This story begins with a small, computed helical protein of 73 residues, a minibinder, set against a Toprim domain-containing protein from Nitrososphaerota. Structures and outcomes alike come from a prediction model, not from measurement, and real binding may differ.

Target sequence: MKEIVRYLNESCDEGAVILVEGVSDRKALLERGVKGKIITLHEFLRNFKTDIKGLKLITLLDLDREGENILRRIEEKYSTLLRLDNSARMRLRMTQRYKRGLRTIHQIFMPP
Starting binder sequence: SDEEKRKEIIKLYAKLLKLFGPENEKQLKKIKEYVKKLKDLDEQIEVLKAIEENADIDGIDLYLAIVKAMANR

Structure prediction before any mutation:
């Protein structure tokens, strides 16, 4: 977990933005020590049209069927416009909380 | 007032129907069903405005996936 938080912070220091599904996910990331810019799906929908060309977007959507569907749709529409990075999301599958059956970003990142 | 907000929502759906056309009516109906599950009318208006302002006919399935996720929170 500490390595994932470090990667997120280093990426955001270089201009990346983190995408989560909702405000509870953002709160959990902030409480876990993530300090970069974190936007929700609602904010992504609102702010999408301008000044995002070439943006590195770190996709931290929930690790369930619904989150996978959203990720697929984002990839279909934006893979040539954005630098999509799902590597942190993939690494969450190796965490103890994921192995225990937790699937939402809020649950996986909630402080101990 | 709630009546003014409901009238605005009706106008937004009419705009979305024009933007997406009859071939996307099924997806728009599903969007409407999920948006109605949001907790207050202000949130419904903000979501519908965001879709209308960012409307790309090729993006309707993404908008459906997003509103579905928002409704299921």
């Amino acid at each position: 977990m500490k390595e994932i938080v470090r990667y997120l912070n280093e990426s955001c220091d270089e201009g990346a933005v983190i995408l989560v599904e909702g405000v509870s996910d953002r709160k959990a990331l902030l409480e876990r020590g993530v300090k970069g810019k974190i936007i929700t799906l609602h904010e992504f929908l609102r702010n999408f049209k301008t000044d995002i060309k070439g943006l590195k977007l770190i996709t931290l959507l929930d690790l369930d069927r619904e989150g996978e569907n959203i990720l697929r749709r984002i990839e279909e529409k934006y893979s040539t416009l954005l630098r999509l990075d799902n590597s942190a999301r993939m690494r969450l599958r190796m965490t103890q909380r994921y192995k225990r059956g937790l699937r939402t970003i809020h649950q996986i990142f909630m402080p101990p | 007032s709630d009546e003014e907000k409901r009238k605005e929502i009706i106008k937004l759906y009419a705009k979305l129907l024009k933007l997406f056309g009859p071939e996307n009516e099924k997806q728009l109906k599903k969007i409407k069903e999920y948006v109605k599950k949001l907790k207050d009318l202000d949130e419904q208006i903000e979501v519908l405005k965001a879709i209308e302002e960012n409307a790309d006919i090729d993006g309707i399935d993404l908008y459906l996936a997003i509103v579905k996720a928002m409704a299921n929170r």

The binder sits on the target with its third and fourth helices. On helix 3, V47 touches the target's H42, A50 lies against L45 and R46, N54 hydrogen-bonds to the backbone of L45, and D56 forms a salt bridge with K77. On helix 4, D61 pairs with the target's R73, L62 touches R73 too, Y63 meets L45, I66 meets L41, and M70 meets H42. A69 reaches the target's E66 through its own backbone, N72 hydrogen-bonds to E66, and R73, in the tail, rests on G22.

Each round applies its swaps to the parent sequence, meaning the best design so far.

## Round 1: E46K and K49E

What happens when two charges on helix 3 trade places? In the parent sequence, E46 makes only slight contact with the target's H42 and R46, and K49 has no steady partner.

Result: The variant scores level with the parent sequence, which stays as it was. K46 keeps the same slight contacts, and E49 gains a faint one with the target's R46. With so little touching before or after, a small effect is unsurprising.

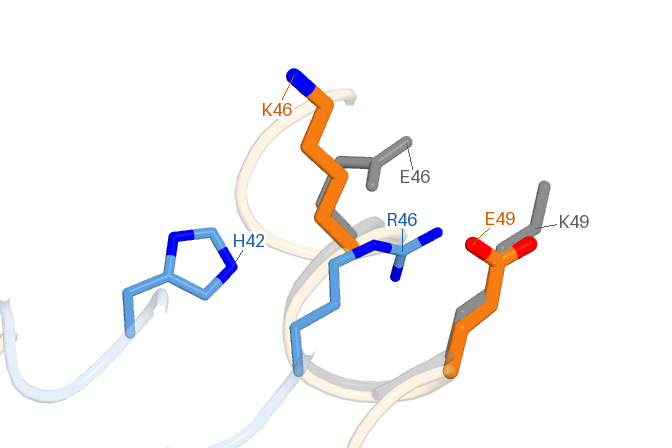
E46K and K49E near the target's H42 and R46, with the old side chains gray, the new ones orange and the target's residues blue. The close-ups each come from a single predicted structure, whose polar contacts are dashed; the text follows the consensus of the predictions, so the two can differ.

## Round 2: E46L and M70K

Can position 46 go greasy while position 70 takes a charge? E46 still only grazes the target's H42 and R46, while M70, on helix 4, lies against H42.

Result: Predicted binding is weaker, and the parent sequence stands. The model doesn't place the new side chains firmly enough to read their contacts. Losing the nonpolar methionine beside H42 may contribute, but the two swaps can't be separated.

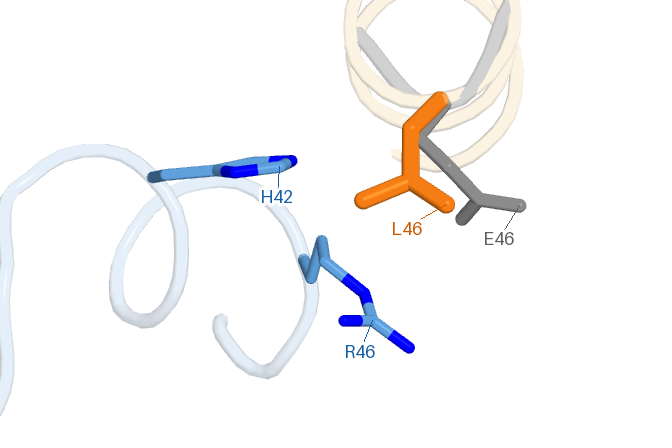
E46L laid onto the earlier design's pose, beside the target's H42 and R46.

## Round 3: V47L and Y63S

How does the interface take a longer side chain at 47 and a much smaller, polar one at 63? V47 touches the target's H42, and Y63 touches L45.

Result: This is a poorer predicted binder, so neither swap is kept. No reliable contacts can be read for L47 or S63. Either the extra bulk or the lost aromatic ring could be to blame.

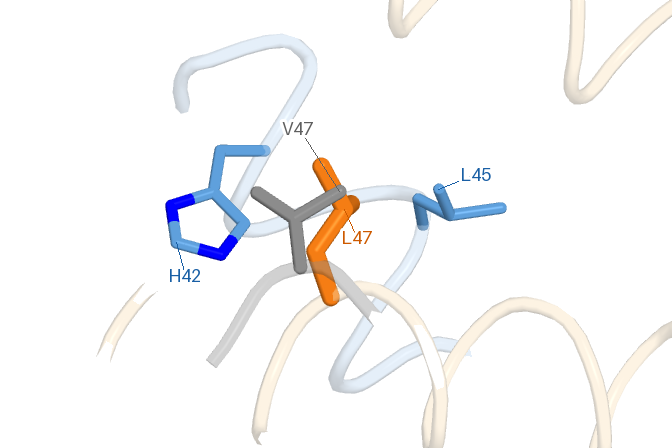
V47L beside the target's H42 and L45.

## Round 4: E46D and A50G

Does a shorter acid at 46, together with a bare glycine at 50, change the fit? E46 makes slight contact with the target's H42 and R46; A50 sits against L45 and R46.

Result: The pair scores above the parent sequence and replaces it. D46 now hydrogen-bonds to the target's H42 and forms a salt bridge with R46, while its backbone also bonds to R46. The binder's E53 gains a salt bridge with R46 as well, and G50 keeps only light contact. Opposite charges meeting at R46 probably help, though glycine's share is unknown.

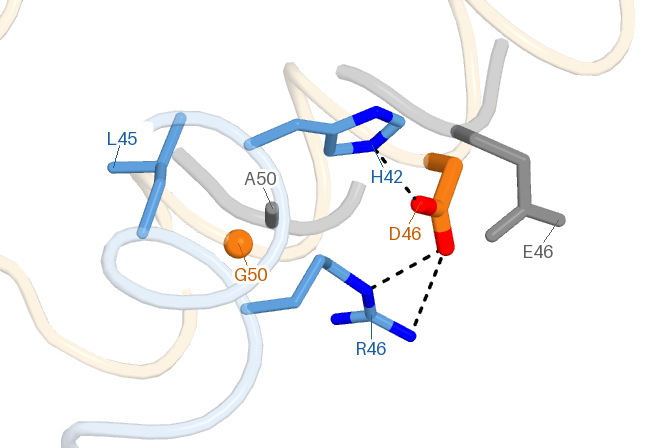
E46D and A50G beside the target's H42, L45 and R46.

## Round 5: I51V and D58M

What if helix 3 loses a little bulk at 51 and swaps a charge for a long nonpolar side chain at 58? I51 touches the target's L45, and D58 has no steady contact.

Result: Predicted binding is stronger, and both swaps carry forward. M58 now lies against the target's F44 and L45, I57 reaches Y78, and I66 reaches F44. V51 touches L45 only lightly, and D56 loses its salt bridge with K77. The added nonpolar contact likely outweighs that loss.

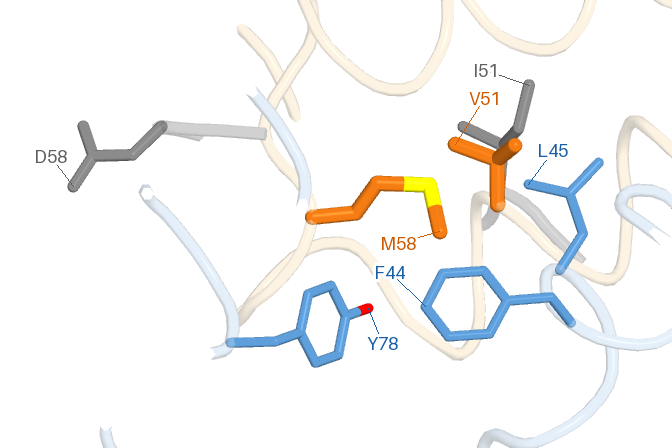
D58M and I51V with the old binder laid onto the new pose, near the target's F44, L45 and Y78.

## Round 6: N54G and A69R

Can the binder give up a side chain at 54 and take on a large, charged one at 69? N54 hydrogen-bonds to the backbone of the target's L45. A69 sits against E66 and bonds to it through its own backbone.

Result: The variant scores far below the parent sequence, which is retained. G54 touches nothing steadily. R69 forms salt bridges with the target's E21, D62 and D64, yet these don't rescue the prediction. The lost hydrogen bond at 54 may matter, as may the arginine's bulk.

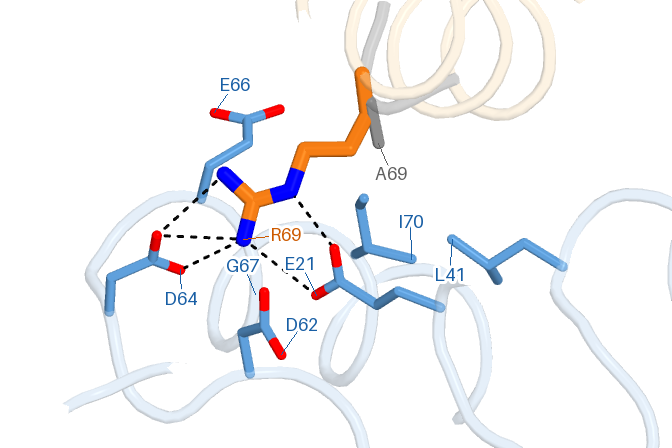
A69R near the target's E21, L41, D62, D64, E66, G67 and I70.

## Round 7: I57Q and M58Q

What do two polar glutamines do at the end of helix 3? I57 touches the target's Y78, and M58 touches F44 and L45.

Result: It is a poorer predicted binder, and the parent sequence remains. Neither glutamine finds a steady partner, and I66 loses F44 and L45. D56 regains its salt bridge with the target's K77, and Y63 hydrogen-bonds to K77, but that isn't enough. Losing nonpolar contact is the likely cost.

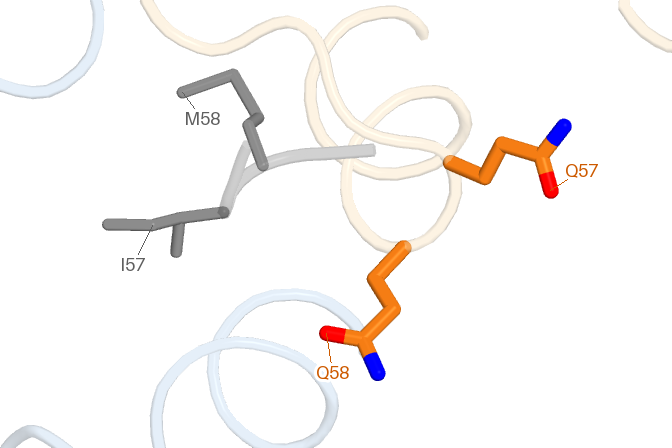
M58Q and I57Q with the old binder laid onto the new pose, where no target residue is close enough to be drawn.

## Round 8: D46R and V47I

Could position 46 carry the opposite charge, next to a slightly larger residue at 47? D46 hydrogen-bonds to the target's H42 and forms a salt bridge with R46; V47 lightly touches H42 and L45.

Result: Predicted binding is far weaker, and the swaps are dropped. The new contacts can't be read reliably. An arginine facing the target's R46 would put like charges together, which plausibly hurts.

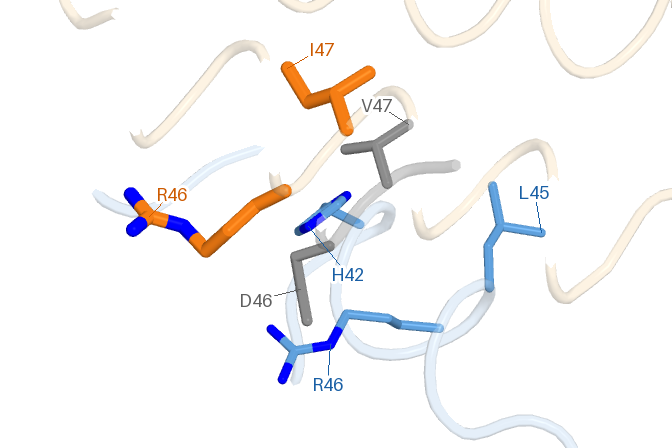
D46R and V47I beside the target's H42, L45 and R46.

## Round 9: D46E and R73F

Is a longer acid at 46 tolerable when an aromatic ring takes over at 73? D46 holds the target's H42 and R46. R73 now touches E21 and G22 and forms salt bridges with E21, D25 and D62.

Result: The variant lands far below the parent sequence, which is unchanged. Neither new residue has a dependable modelled position. Phenylalanine can't form the salt bridges arginine had with three target acids, a likely part of the loss.

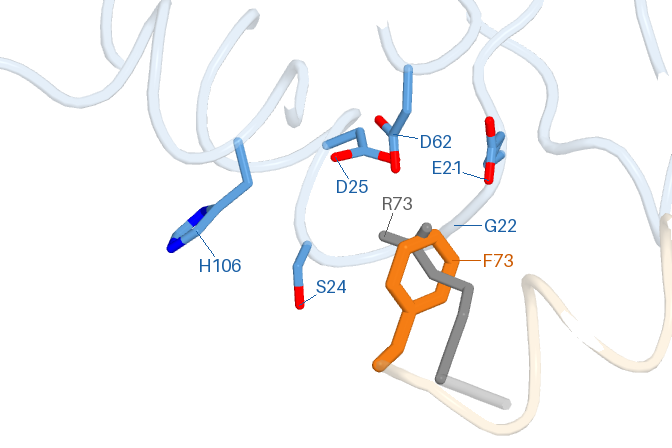
R73F near the target's E21, G22, S24, D25, D62 and H106.

## Round 10: D46S and I66Y

Will a small, uncharged residue do at 46, with a ring at 66? D46 pairs with the target's R46 and bonds to H42, while I66 sits among L41, F44 and L45.

Result: This is a far poorer predicted binder, and the parent sequence holds. Contacts for S46 and Y66 are too uncertain to describe. Serine has no charge to offer R46, and the larger tyrosine may not suit the space isoleucine fills.

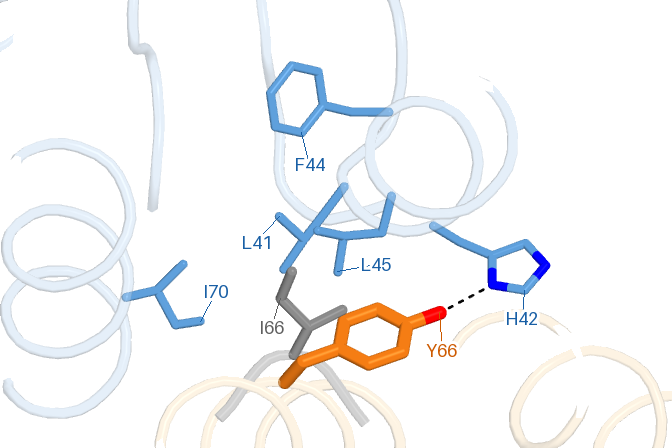
I66Y near the target's L41, H42, F44, L45 and I70.

## Round 11: L62F and A69H

Is there room for two rings on helix 4? L62 touches the target's R73, I74, K77 and Y78. A69 lies against E66 and bonds to it through its backbone.

Result: Predicted binding falls a long way, so both original residues stay. The model offers no trustworthy contacts for F62 or H69. Added size on a closely held helix is a plausible cause, but which swap does the harm is unclear.

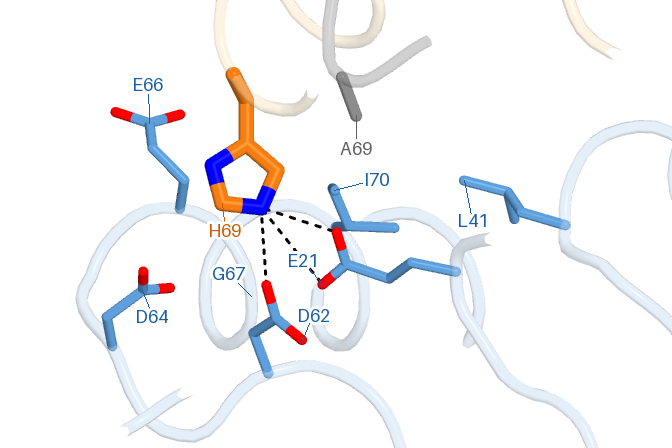
A69H near the target's E21, L41, D62, D64, E66, G67 and I70.

## Round 12: K68A and M70F

How does helix 4 respond to a trimmed lysine and a stiffer, aromatic residue at 70? K68 only grazes the target's E66; M70 touches H42.

Result: The score drops far below that of the parent sequence, which is kept. Neither new residue's contacts can be read. Phenylalanine is nonpolar like methionine, so greasiness alone doesn't explain the loss; its different shape might.

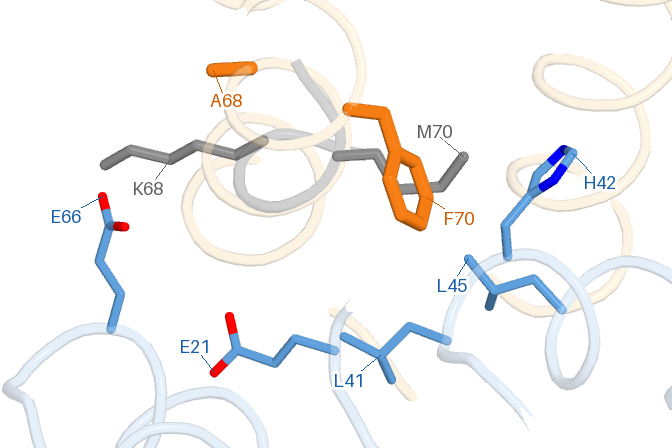
M70F and K68A near the target's E21, L41, H42, L45 and E66.

## Round 13: M58D and I60L

Does the acid work at 58 now that its surroundings have changed? M58 touches the target's F44 and L45, and I60, at the start of helix 4, touches nothing steadily.

Result: It is a far poorer predicted binder, and M58 and I60 remain. Neither D58 nor L60 finds a steady contact. I57 loses Y78 and I66 loses F44, while D56 regains its salt bridge with K77. A charged aspartate can't replace methionine's nonpolar contact, which probably accounts for some of the drop.

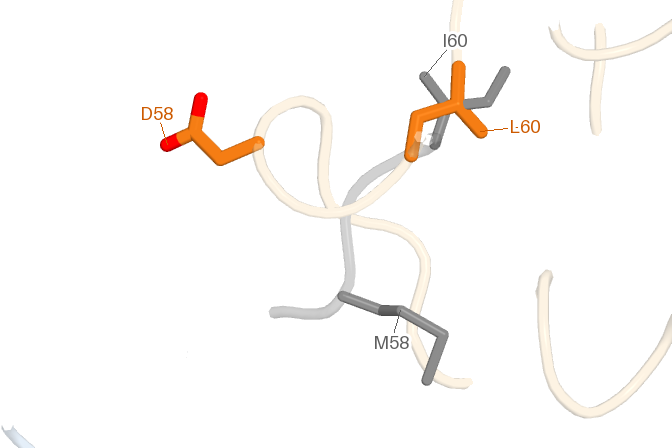
M58D and I60L with the old binder laid onto the new pose, where no target residue is close enough to be drawn.

## Round 14: N54R and A69R

What if both 54 and 69 become arginine? N54 bonds to the backbone of the target's L45, and A69 to E66 through its own backbone.

Result: Predicted binding is far weaker, and the parent sequence is kept. Yet the contacts multiply: R54 hydrogen-bonds to the backbone of the target's L45, R46 and F48, and R69 forms salt bridges with E21, D62, D64 and E66. The contacts don't explain the loss.

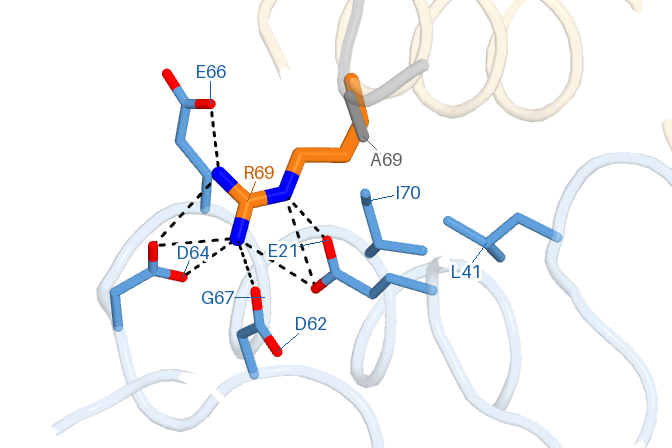
A69R near the target's E21, L41, D62, D64, E66, G67 and I70.

## Round 15: V47I and R73L

Can a nonpolar residue stand in for the arginine at 73, with isoleucine at 47? V47 lightly touches the target's H42 and L45, while R73 forms salt bridges with E21, D25 and D62.

Result: The variant scores far below the parent sequence, so nothing changes. Contacts for both new residues are unclear. Leucine has no charge for the target's acids, a likely part of the problem.

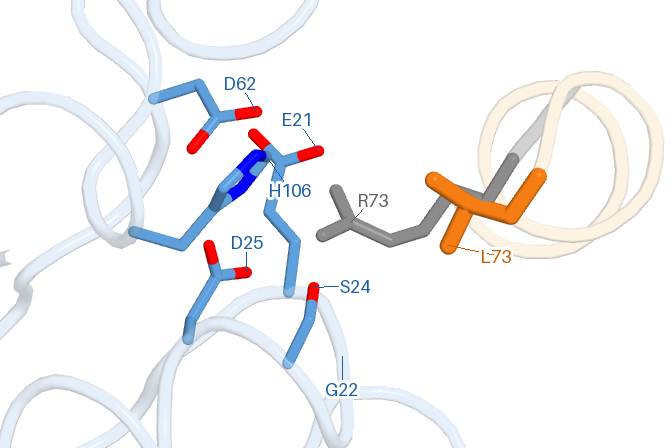
R73L laid onto the earlier design's pose, near the target's E21, G22, S24, D25, D62 and H106.

## Round 16: K11S and Y63S

What do two serines do, one on helix 1 and one on helix 4? K11 has no steady contact with the target, and Y63 touches L45.

Result: Predicted binding is far stronger, and both swaps join the parent sequence. Neither serine has a steady partner, though M58 now also touches the target's Y78. The contacts don't fully explain so large a gain, and the two swaps aren't separated.

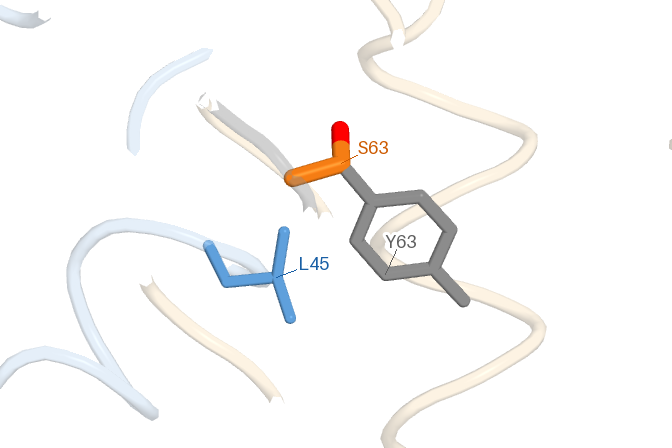
Y63S beside the target's L45.

## Round 17: I57D and A65D

Can the interface absorb two new negative charges? I57 touches the target's Y78, and A65 makes slight contact with E66, N69, I70 and R73.

Result: This is a far poorer predicted binder, and the swaps are discarded. The new contacts can't be read with confidence. Placing a charge where I57 makes nonpolar contact is a plausible part of the cost.

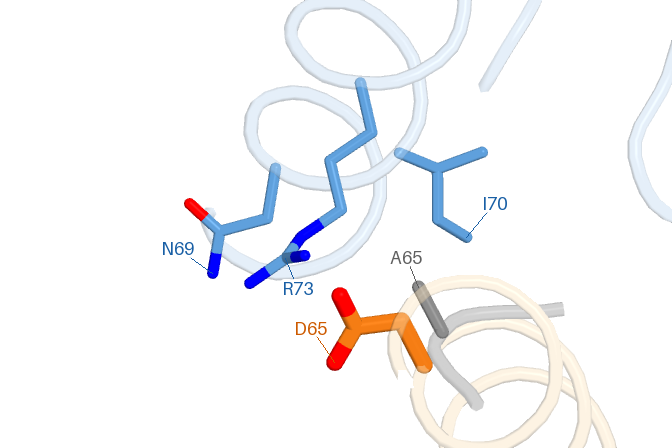
A65D near the target's N69, I70 and R73.

## What this target wants from a binder

The best design overall is the one from round 16, a far better predicted binder than the start. It carries K11S, E46D, A50G, I51V, D58M and Y63S.

Final binder sequence: SDEEKRKEIISLYAKLLKLFGPENEKQLKKIKEYVKKLKDLDEQIDVLKGVEENADIMGIDLSLAIVKAMANR

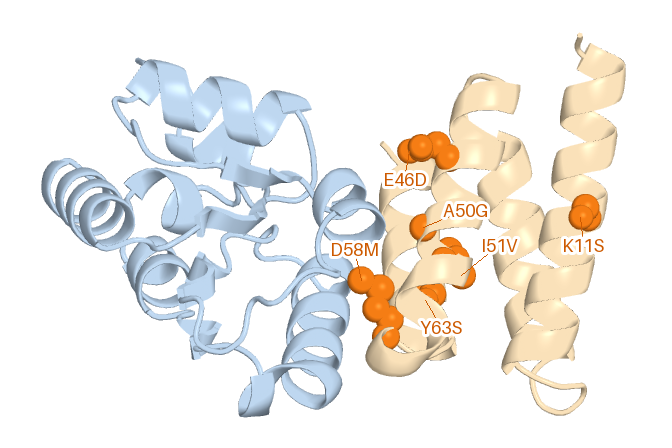
The whole final complex, with the target pale blue, the binder pale orange and the side chains that differ from the start shown as orange spheres.

The predictions favor a nonpolar center flanked by well-placed charges. I57, M58, L62 and I66 cover the target's L41, F44, L45 and Y78. Polar or charged residues at 57 and 58 appear only in losing rounds, as do the aromatic swaps at 62 and 66, so methionine at 58 and aliphatic side chains at the other three look safest.

At 46, aspartate is favored, facing the target's H42 and R46; once it is in place, arginine, glutamate and serine all come with large losses, each alongside another swap. At 73, arginine suits the acidic patch of E21 and D25, and both nonpolar replacements fare far worse in company.

Valine at 47 and methionine at 70, both near H42, are best left alone, since every change tried there sits in a losing pair. The same holds for alanine at 69, where even an arginine rich in salt bridges does not help. Asparagine at 54 keeps its bond to the backbone of L45, but its own importance is unresolved, because both its replacements came with A69R. Serine at 63 loses in one pairing and wins in another, so its value may depend on its surroundings.

The broad lesson is to match charge with opposite charge at the edges, keep the center nonpolar, and avoid extra bulk on helix 4. More contacts do not guarantee a better prediction.